The starting design was a 76-residue minibinder that laid one of its strands alongside a strand of its target, an antibiotic biosynthesis monooxygenase from Rhodobacterales. All structures and changes in binding described here were computed, not measured.

Target sequence: MYSRIFTFCFQSLDAAKIGVGHLSTEIGGAIAQANIASLNILLHKEGKVTMVVRFDSLEDMNRFTQEQSRVLAGIQDVFKLREMTQNTAVSVYVFNREAATTIA

Starting design: GSTTTTHAVAFSDEDGAAYELEATRIDDPDADVLLALNIRRSPRPGPRPRVVYVDDDGNLREVSRREFVEDMLAEV

Computed backbone of the complex, before any changes:
Amino acid sequence: MYSRIFTFCFQSLDAAKIGVGHLSTEIGGAIAQANIASLNILLHKEGKVTMVVRFDSLEDMNRFTQEQSRVLAGIQDVFKLREMTQNTAVSVYVFNREAATTIA
Amino acid sequence: GSTTTTHAVAFSDEDGAAYELEATRIDDPDADVLLALNIRRSPRPGPRPRVVYVDDDGNLREVSRREFVEDMLAEV
Repeated sequence: MYSRIFTFCFQSLDAAKIGVGHLSTEIGGAIAQANIASLNILLHKEGKVTMVVRFDSLEDMNRFTQEQSRVLAGIQDVFKLREMTQNTAVSVYVFNREAATTIA
Repeated sequence: GSTTTTHAVAFSDEDGAAYELEATRIDDPDADVLLALNIRRSPRPGPRPRVVYVDDDGNLREVSRREFVEDMLAEV
């Protein structure tokens, strides 16, 4: 499992809320096209947003990085982010608790 | 104490691709995270383009995916 991890530091919590809506629409709308395995968006105190985009393959992650660079740079410019960082990670251990089921 | 509220919903895009969305609000004033959104592909064919969930007052809501995210953000 390969991950791109973004941190967006917005000017305020209210700006971050707008940014989360935008990220949910733009990146969430691209899940099928980009073959994204999962998308997590975390809204923190004081206008910080963390976004984790997970892929099953390195090829999909590299394609996403290339194809989405303009959208993400646009977010930095439009929102006047105080900071934006991105990192790549490879999962060495993954545990997923199955959601509660109707069979209980 | 710490309190969280989770809404788990399913929806489809216009091409019929199905998704599962989980939104968790964290009401603990000491917590660093206020809201978490998790979106993933569902293996099942999608039902509808609209999201149906039960709000904090117990009322059934039928909204778009975008409106659902806005509703969750408004609670923060």

On the binder's third strand, Leu34, Leu35, Leu37 and Ile39 formed backbone hydrogen bonds with target Leu43, Ile41 and Leu39. The preceding loop held target His44 and Lys45, while the binder's helix rested against target Lys17, Val20 and Ser24. Each mutant was made from, and compared with, the best binder so far, called the incumbent.

The first mutant combined Asp32Tyr and Leu34Gln. Asp32 had hydrogen-bonded to target His44, and Leu34 had nestled among target Leu13, His44 and Lys45. The pair was predicted to weaken binding greatly. Tyr32 traded the histidine bond for one to target Lys48, and Gln34 left target Leu13 and His44, suggesting that glutamine suited this partly nonpolar patch poorly.

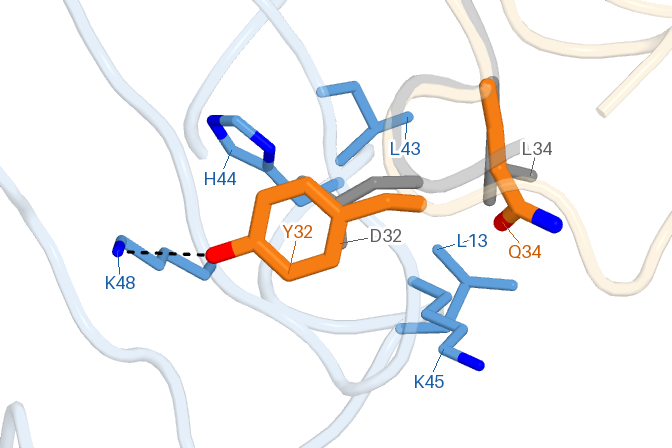
Leu34Gln and Asp32Tyr, with old side chains gray, new ones orange, and target residues, including Leu13, His44 and Lys48, blue. Each close-up shows one of several predicted models, with close polar atoms joined by dashes; the text goes by what most predictions agree on, which may be fewer bonds.

Ala31Gly changed a loop residue whose backbone bonded to target Lys45, and Met72Ala a helix residue without steady target contact. This mutant came out far behind in the prediction. Gly31 kept the bond, so a floppier loop or poorer packing within the binder may have been responsible.

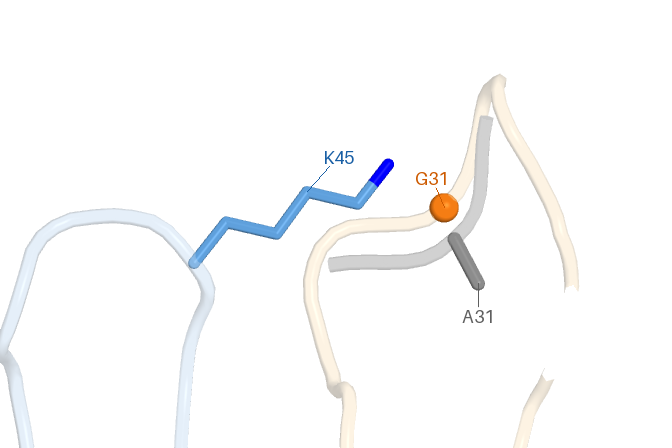
Ala31Gly beside target Lys45.

Arg41Pro replaced a residue lying against target Ile31, while Glu70Arg and Glu75Arg reversed charges outside the interface. By the model, the result was more likely to bind, and it became the incumbent. Pro41 still met target Ile31, and neither new arginine engaged the target. A stiffer backbone or the altered charge could have helped.

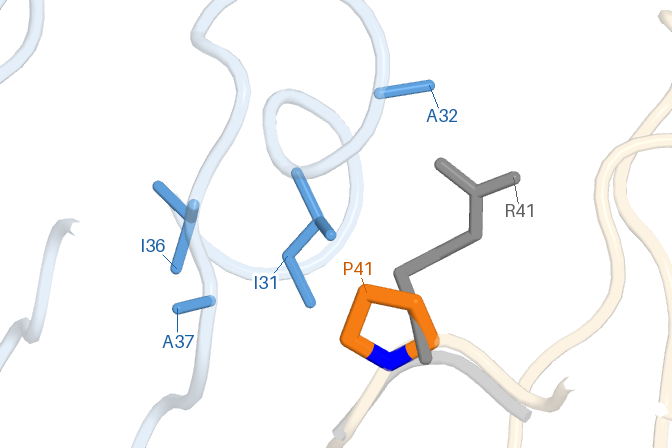
Arg41Pro near target Ile31, Ala32 and Ala37.

Glu62Arg, at a position without steady contact, accompanied Arg65Phe, where arginine had only grazed target Ser24, Thr25, Gly28 and Gly29. Binding was predicted to strengthen, and both were kept. Phe65 and binder Val69 now rested on target Ser24, so the aromatic ring may have seated the helix more snugly.

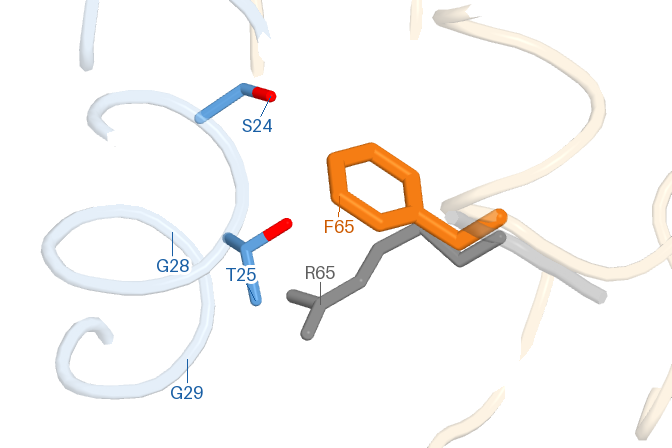
Arg65Phe facing target Ser24, Thr25, Gly28 and Gly29.

Val33Asn and Leu35Ala followed. Val33 had brushed target Leu43 and His44, and Leu35 had paired with the backbone of target Leu43. The model made this mutant much less likely to bind. Asn33 gained a hydrogen bond to target His44 and Ala35 kept the pairing, so the cost may have lain in lost hydrophobic bulk.

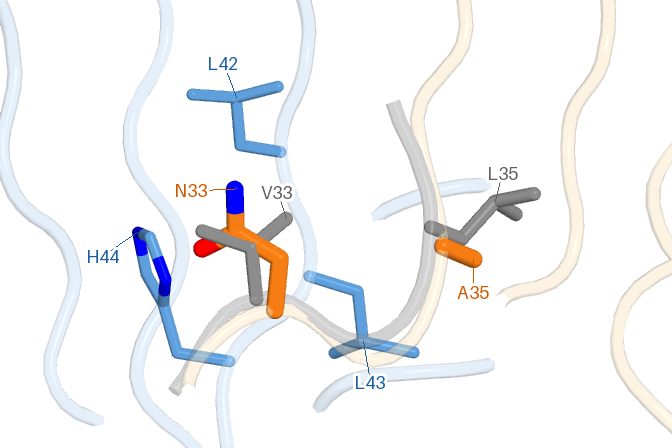
Leu35Ala and Val33Asn along target Leu42, Leu43 and His44.

Asn38Ser altered a hydrogen-bond partner of target Asn40, and Pro41Phe a neighbour of target Ile31. Together they were predicted to weaken binding sharply. Both contacts survived, and Phe41 also reached target Ala32, leaving the result unexplained by contacts; losing proline's rigidity was one possible cause.

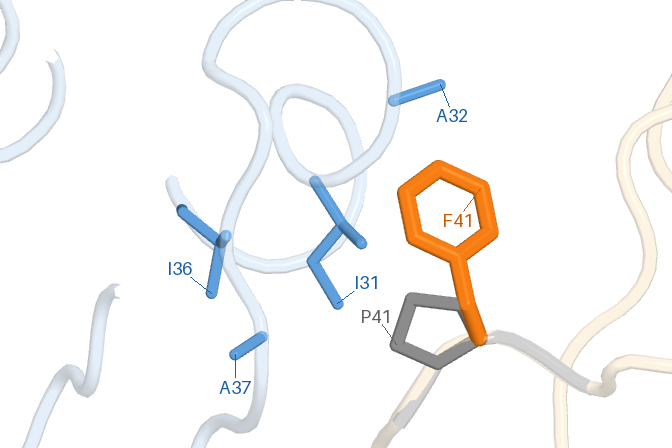
Pro41Phe near target Ile31, Ala32 and Ala37.

Ala8Arg came with Glu20Asp; Ala8 had touched target Thr101, whereas Glu20 had no steady partner. The prediction came out about level, and the incumbent stayed. Neither new residue held the target, suggesting that the threonine contact was dispensable.

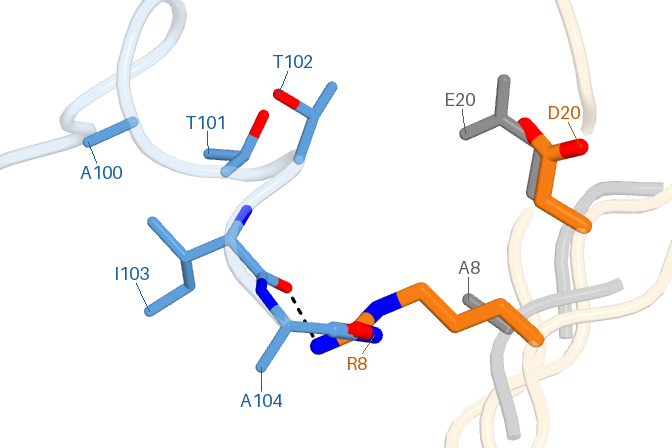
Ala8Arg and Glu20Asp with target residues Ala100 to Ala104.

Ala31Ser, at the backbone bond to target Lys45, was paired with Arg48Val, off the interface. By the model, this mutant was about as likely to bind, and it was not adopted. Ser31 preserved the bond, so a small polar side chain appeared tolerable there.

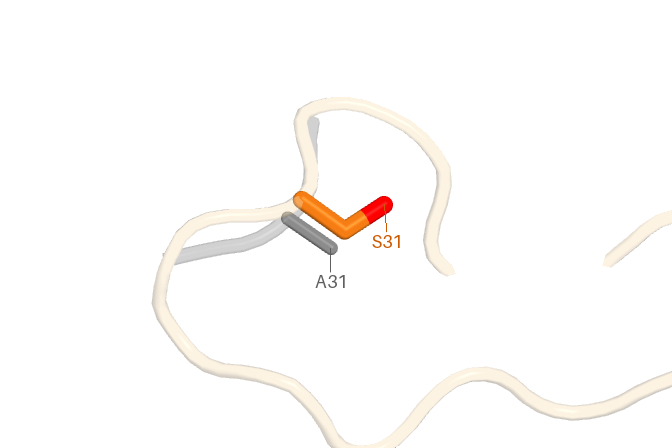
Ala31Ser, with no target residue close enough to draw.

Leu37Asn, Arg40Ser and Arg48Phe were tried together. Leu37 had paired with target Ile41, Arg40 had leaned on target Ser38, and Arg48 had no lasting contact. The mutant fell far behind in the prediction and could not be placed reliably on the target. Asparagine, polar and a poor strand former, may have disrupted the pairing.

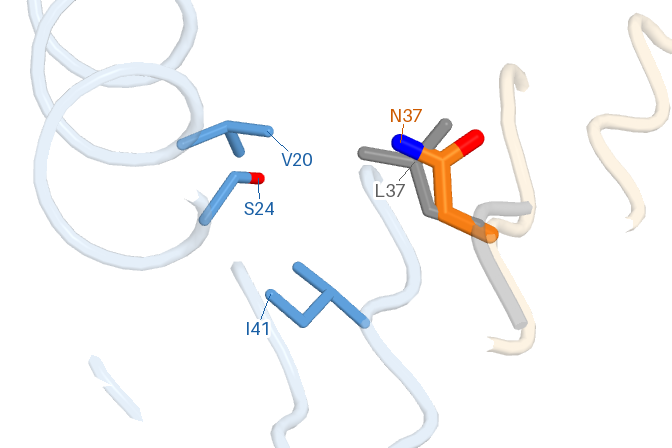
Leu37Asn with target Val20, Ser24 and Ile41.

Phe65Met and Val76Ala changed side chains resting on target Ser24 and Lys17, respectively. Predicted binding weakened. Met65 only skimmed the serine, and Ala76 kept just its backbone bond to the lysine, so looser packing at either site could explain the decline.

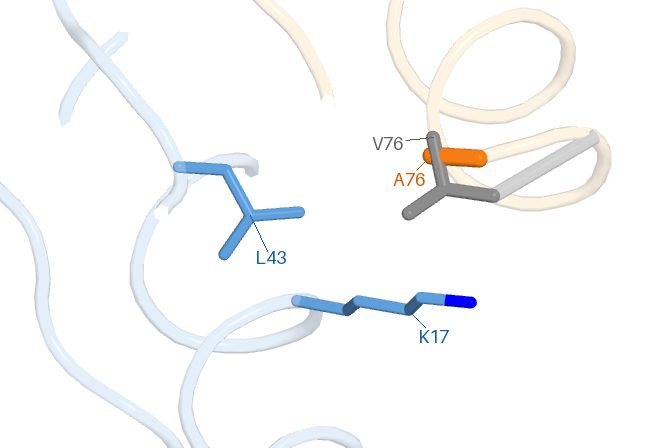
Val76Ala near target Lys17 and Leu43.

Asp32Ser and Phe65Asn replaced partners of target His44 and Ser24. The model rated this mutant less likely to bind. Ser32 retained only its backbone bond to target Lys45, and Asn65 made no steady contact; either loss might have mattered.

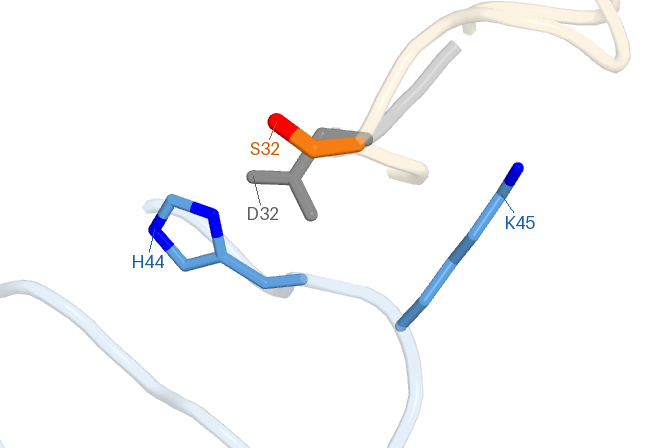
Asp32Ser beside target His44 and Lys45.

Val9Lys, at a site lacking steady contact, accompanied Leu73Ile, where leucine had lain against target Lys17 and Val20. The pair came out far behind in the prediction. Ile73 kept both contacts and Lys9 scarcely reached target Thr102, so the cause may have been internal: a charge disturbing the fold, or a β-branched residue straining the helix.

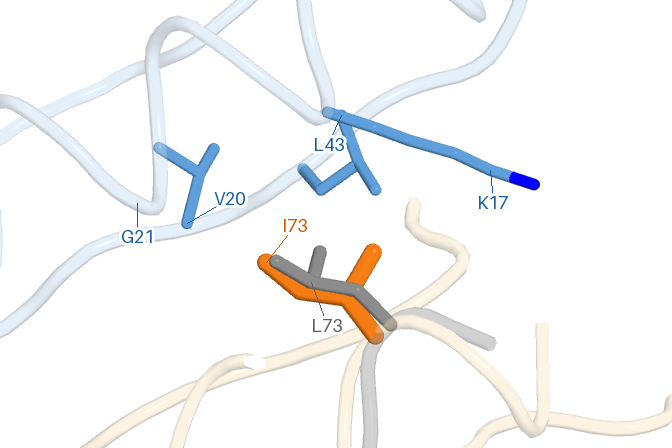
Leu73Ile among target Lys17, Val20, Gly21 and Leu43.

Asp32Asn, Asn38Ser and Val69Met altered residues contacting target His44, Asn40 and Ser24, respectively. They were predicted to weaken binding. Met69 kept its contact, but Asn32 and Ser38 lost their hydrogen bonds to target His44 and Asn40. Since asparagine resembles aspartate in shape, the histidine may have preferred the negative charge.

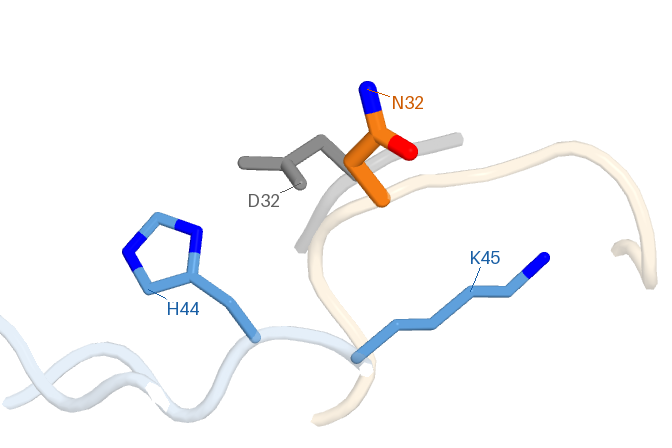
Asp32Asn beside target His44 and Lys45.

Glu20Ser, off the interface, was combined with Leu37Phe and Ile39Trp. Leu37 had paired with target Ile41, and Ile39 had sat against target Ile31 and Leu39. This mutant came out behind in the prediction. Phe37 reached target Val20 and Trp39 added target Ser24 and Ile41, but binder Arg40, Pro41 and Phe65 lost their contacts, as though crowded out by the rings.

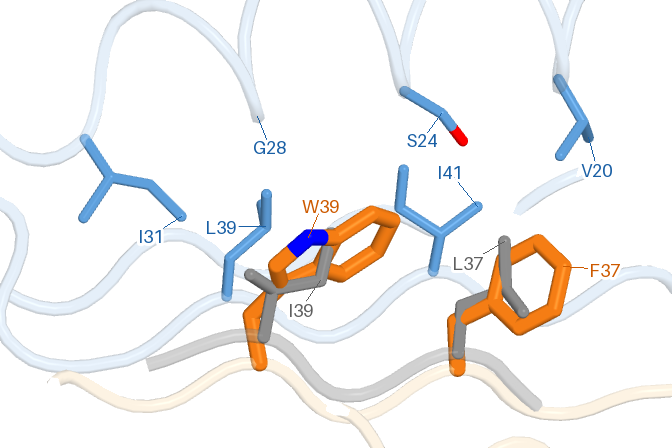
Ile39Trp and Leu37Phe facing target Val20, Ser24, Ile31, Leu39 and Ile41.

Leu34Phe, Leu37Phe and Ile39Lys changed strand residues paired with target Leu43, Ile41 and Leu39. Binding became less likely, by the model. The pairing held, Phe37 touched target Val20, and Lys39 bonded to the backbone of target Gly28, but its side chain left target Leu39. Bulkier rings or a charge in nonpolar surroundings may have outweighed the gains.

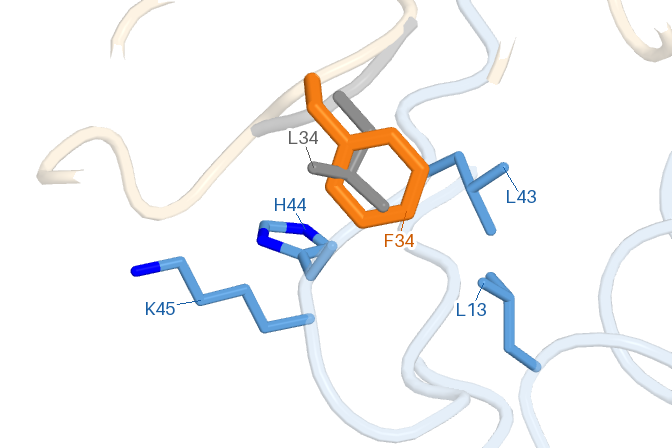
Leu34Phe among target Leu13, Leu43, His44 and Lys45.

Leu35Asp changed a backbone partner of target Leu43, and Ala36Val a residue lightly touching target Ile41 and Leu42. Predicted binding weakened severely, and no dependable bound arrangement emerged. As with Leu35Ala, removing the leucine may have undermined the strand, though neither mutation was tested alone.

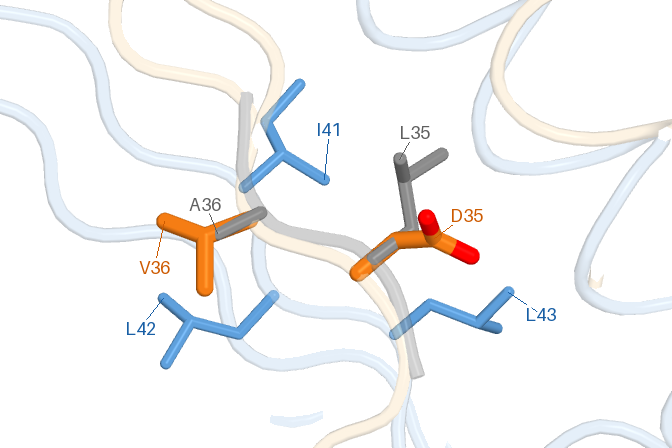
Leu35Asp and Ala36Val along target Ile41, Leu42 and Leu43.

Ala17Asn replaced a residue just brushing target Ala32, and Pro49Asn a loop residue without steady contact. The mutant came out ahead in the prediction and became the incumbent. Asn17 settled against target Ala32, while Asn49 stayed off the interface. Either the longer reach or a more relaxed loop could have contributed.

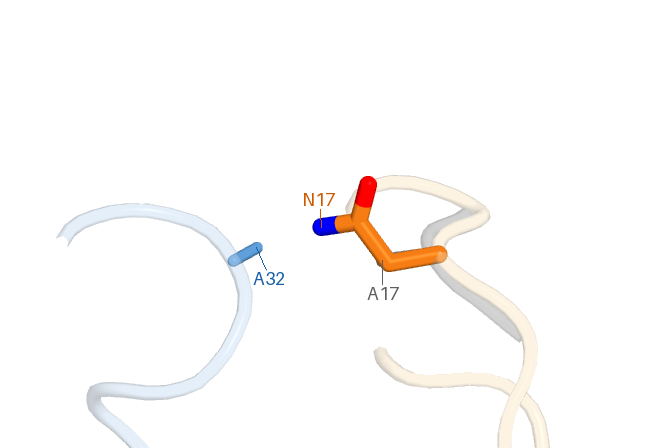
Ala17Asn beside target Ala32.

Glu20Asp and Arg48Pro altered residues with no steady hold on the target. Predicted binding was essentially unchanged, and the incumbent stood. Neither replacement engaged the target, which probably explained the tolerance.

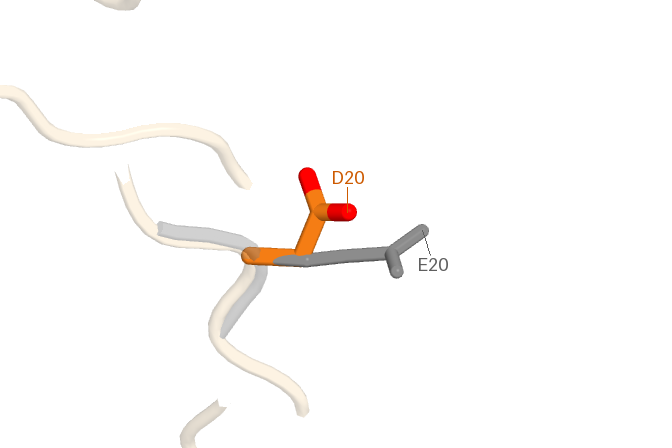
Glu20Asp, with no target residue near enough to show.

The best design carried Ala17Asn, Arg41Pro, Pro49Asn, Glu62Arg, Arg65Phe, Glu70Arg and Glu75Arg. It came out far ahead of the start in the prediction, with a confidently modelled interface.

Final design: GSTTTTHAVAFSDEDGNAYELEATRIDDPDADVLLALNIRPSPRPGPRNRVVYVDDDGNLRRVSFREFVRDMLARV

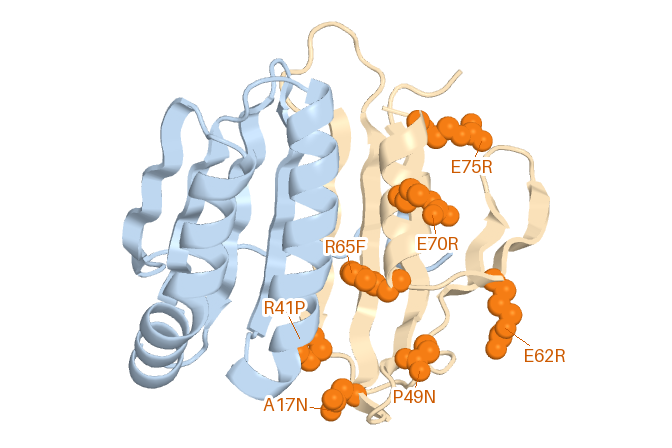
The final complex, with the target pale blue, the binder pale orange, and side chains differing from the start as orange spheres.

Overall, the predictions favoured a binder strand paired with target Leu39 to Leu43, bearing aliphatic side chains at Leu34, Leu35, Leu37 and Ile39, followed by Pro41 against target Ile31. Around it, they favoured acidic Asp32 at target His44, aromatic Phe65 at target Ser24, hydrophobic Leu73 and Val76 at target Lys17, and possibly Asn17 at target Ala32. Because mutations came in groups, these individual preferences remained inferences. Binder positions 20 and 48 appeared tolerant. The changes to avoid, by the model, were polar or aromatic replacements for the strand's aliphatic residues, loss of the aspartate or the phenylalanine, and substitutions liable to unsettle the binder's own fold, even where target contacts survived.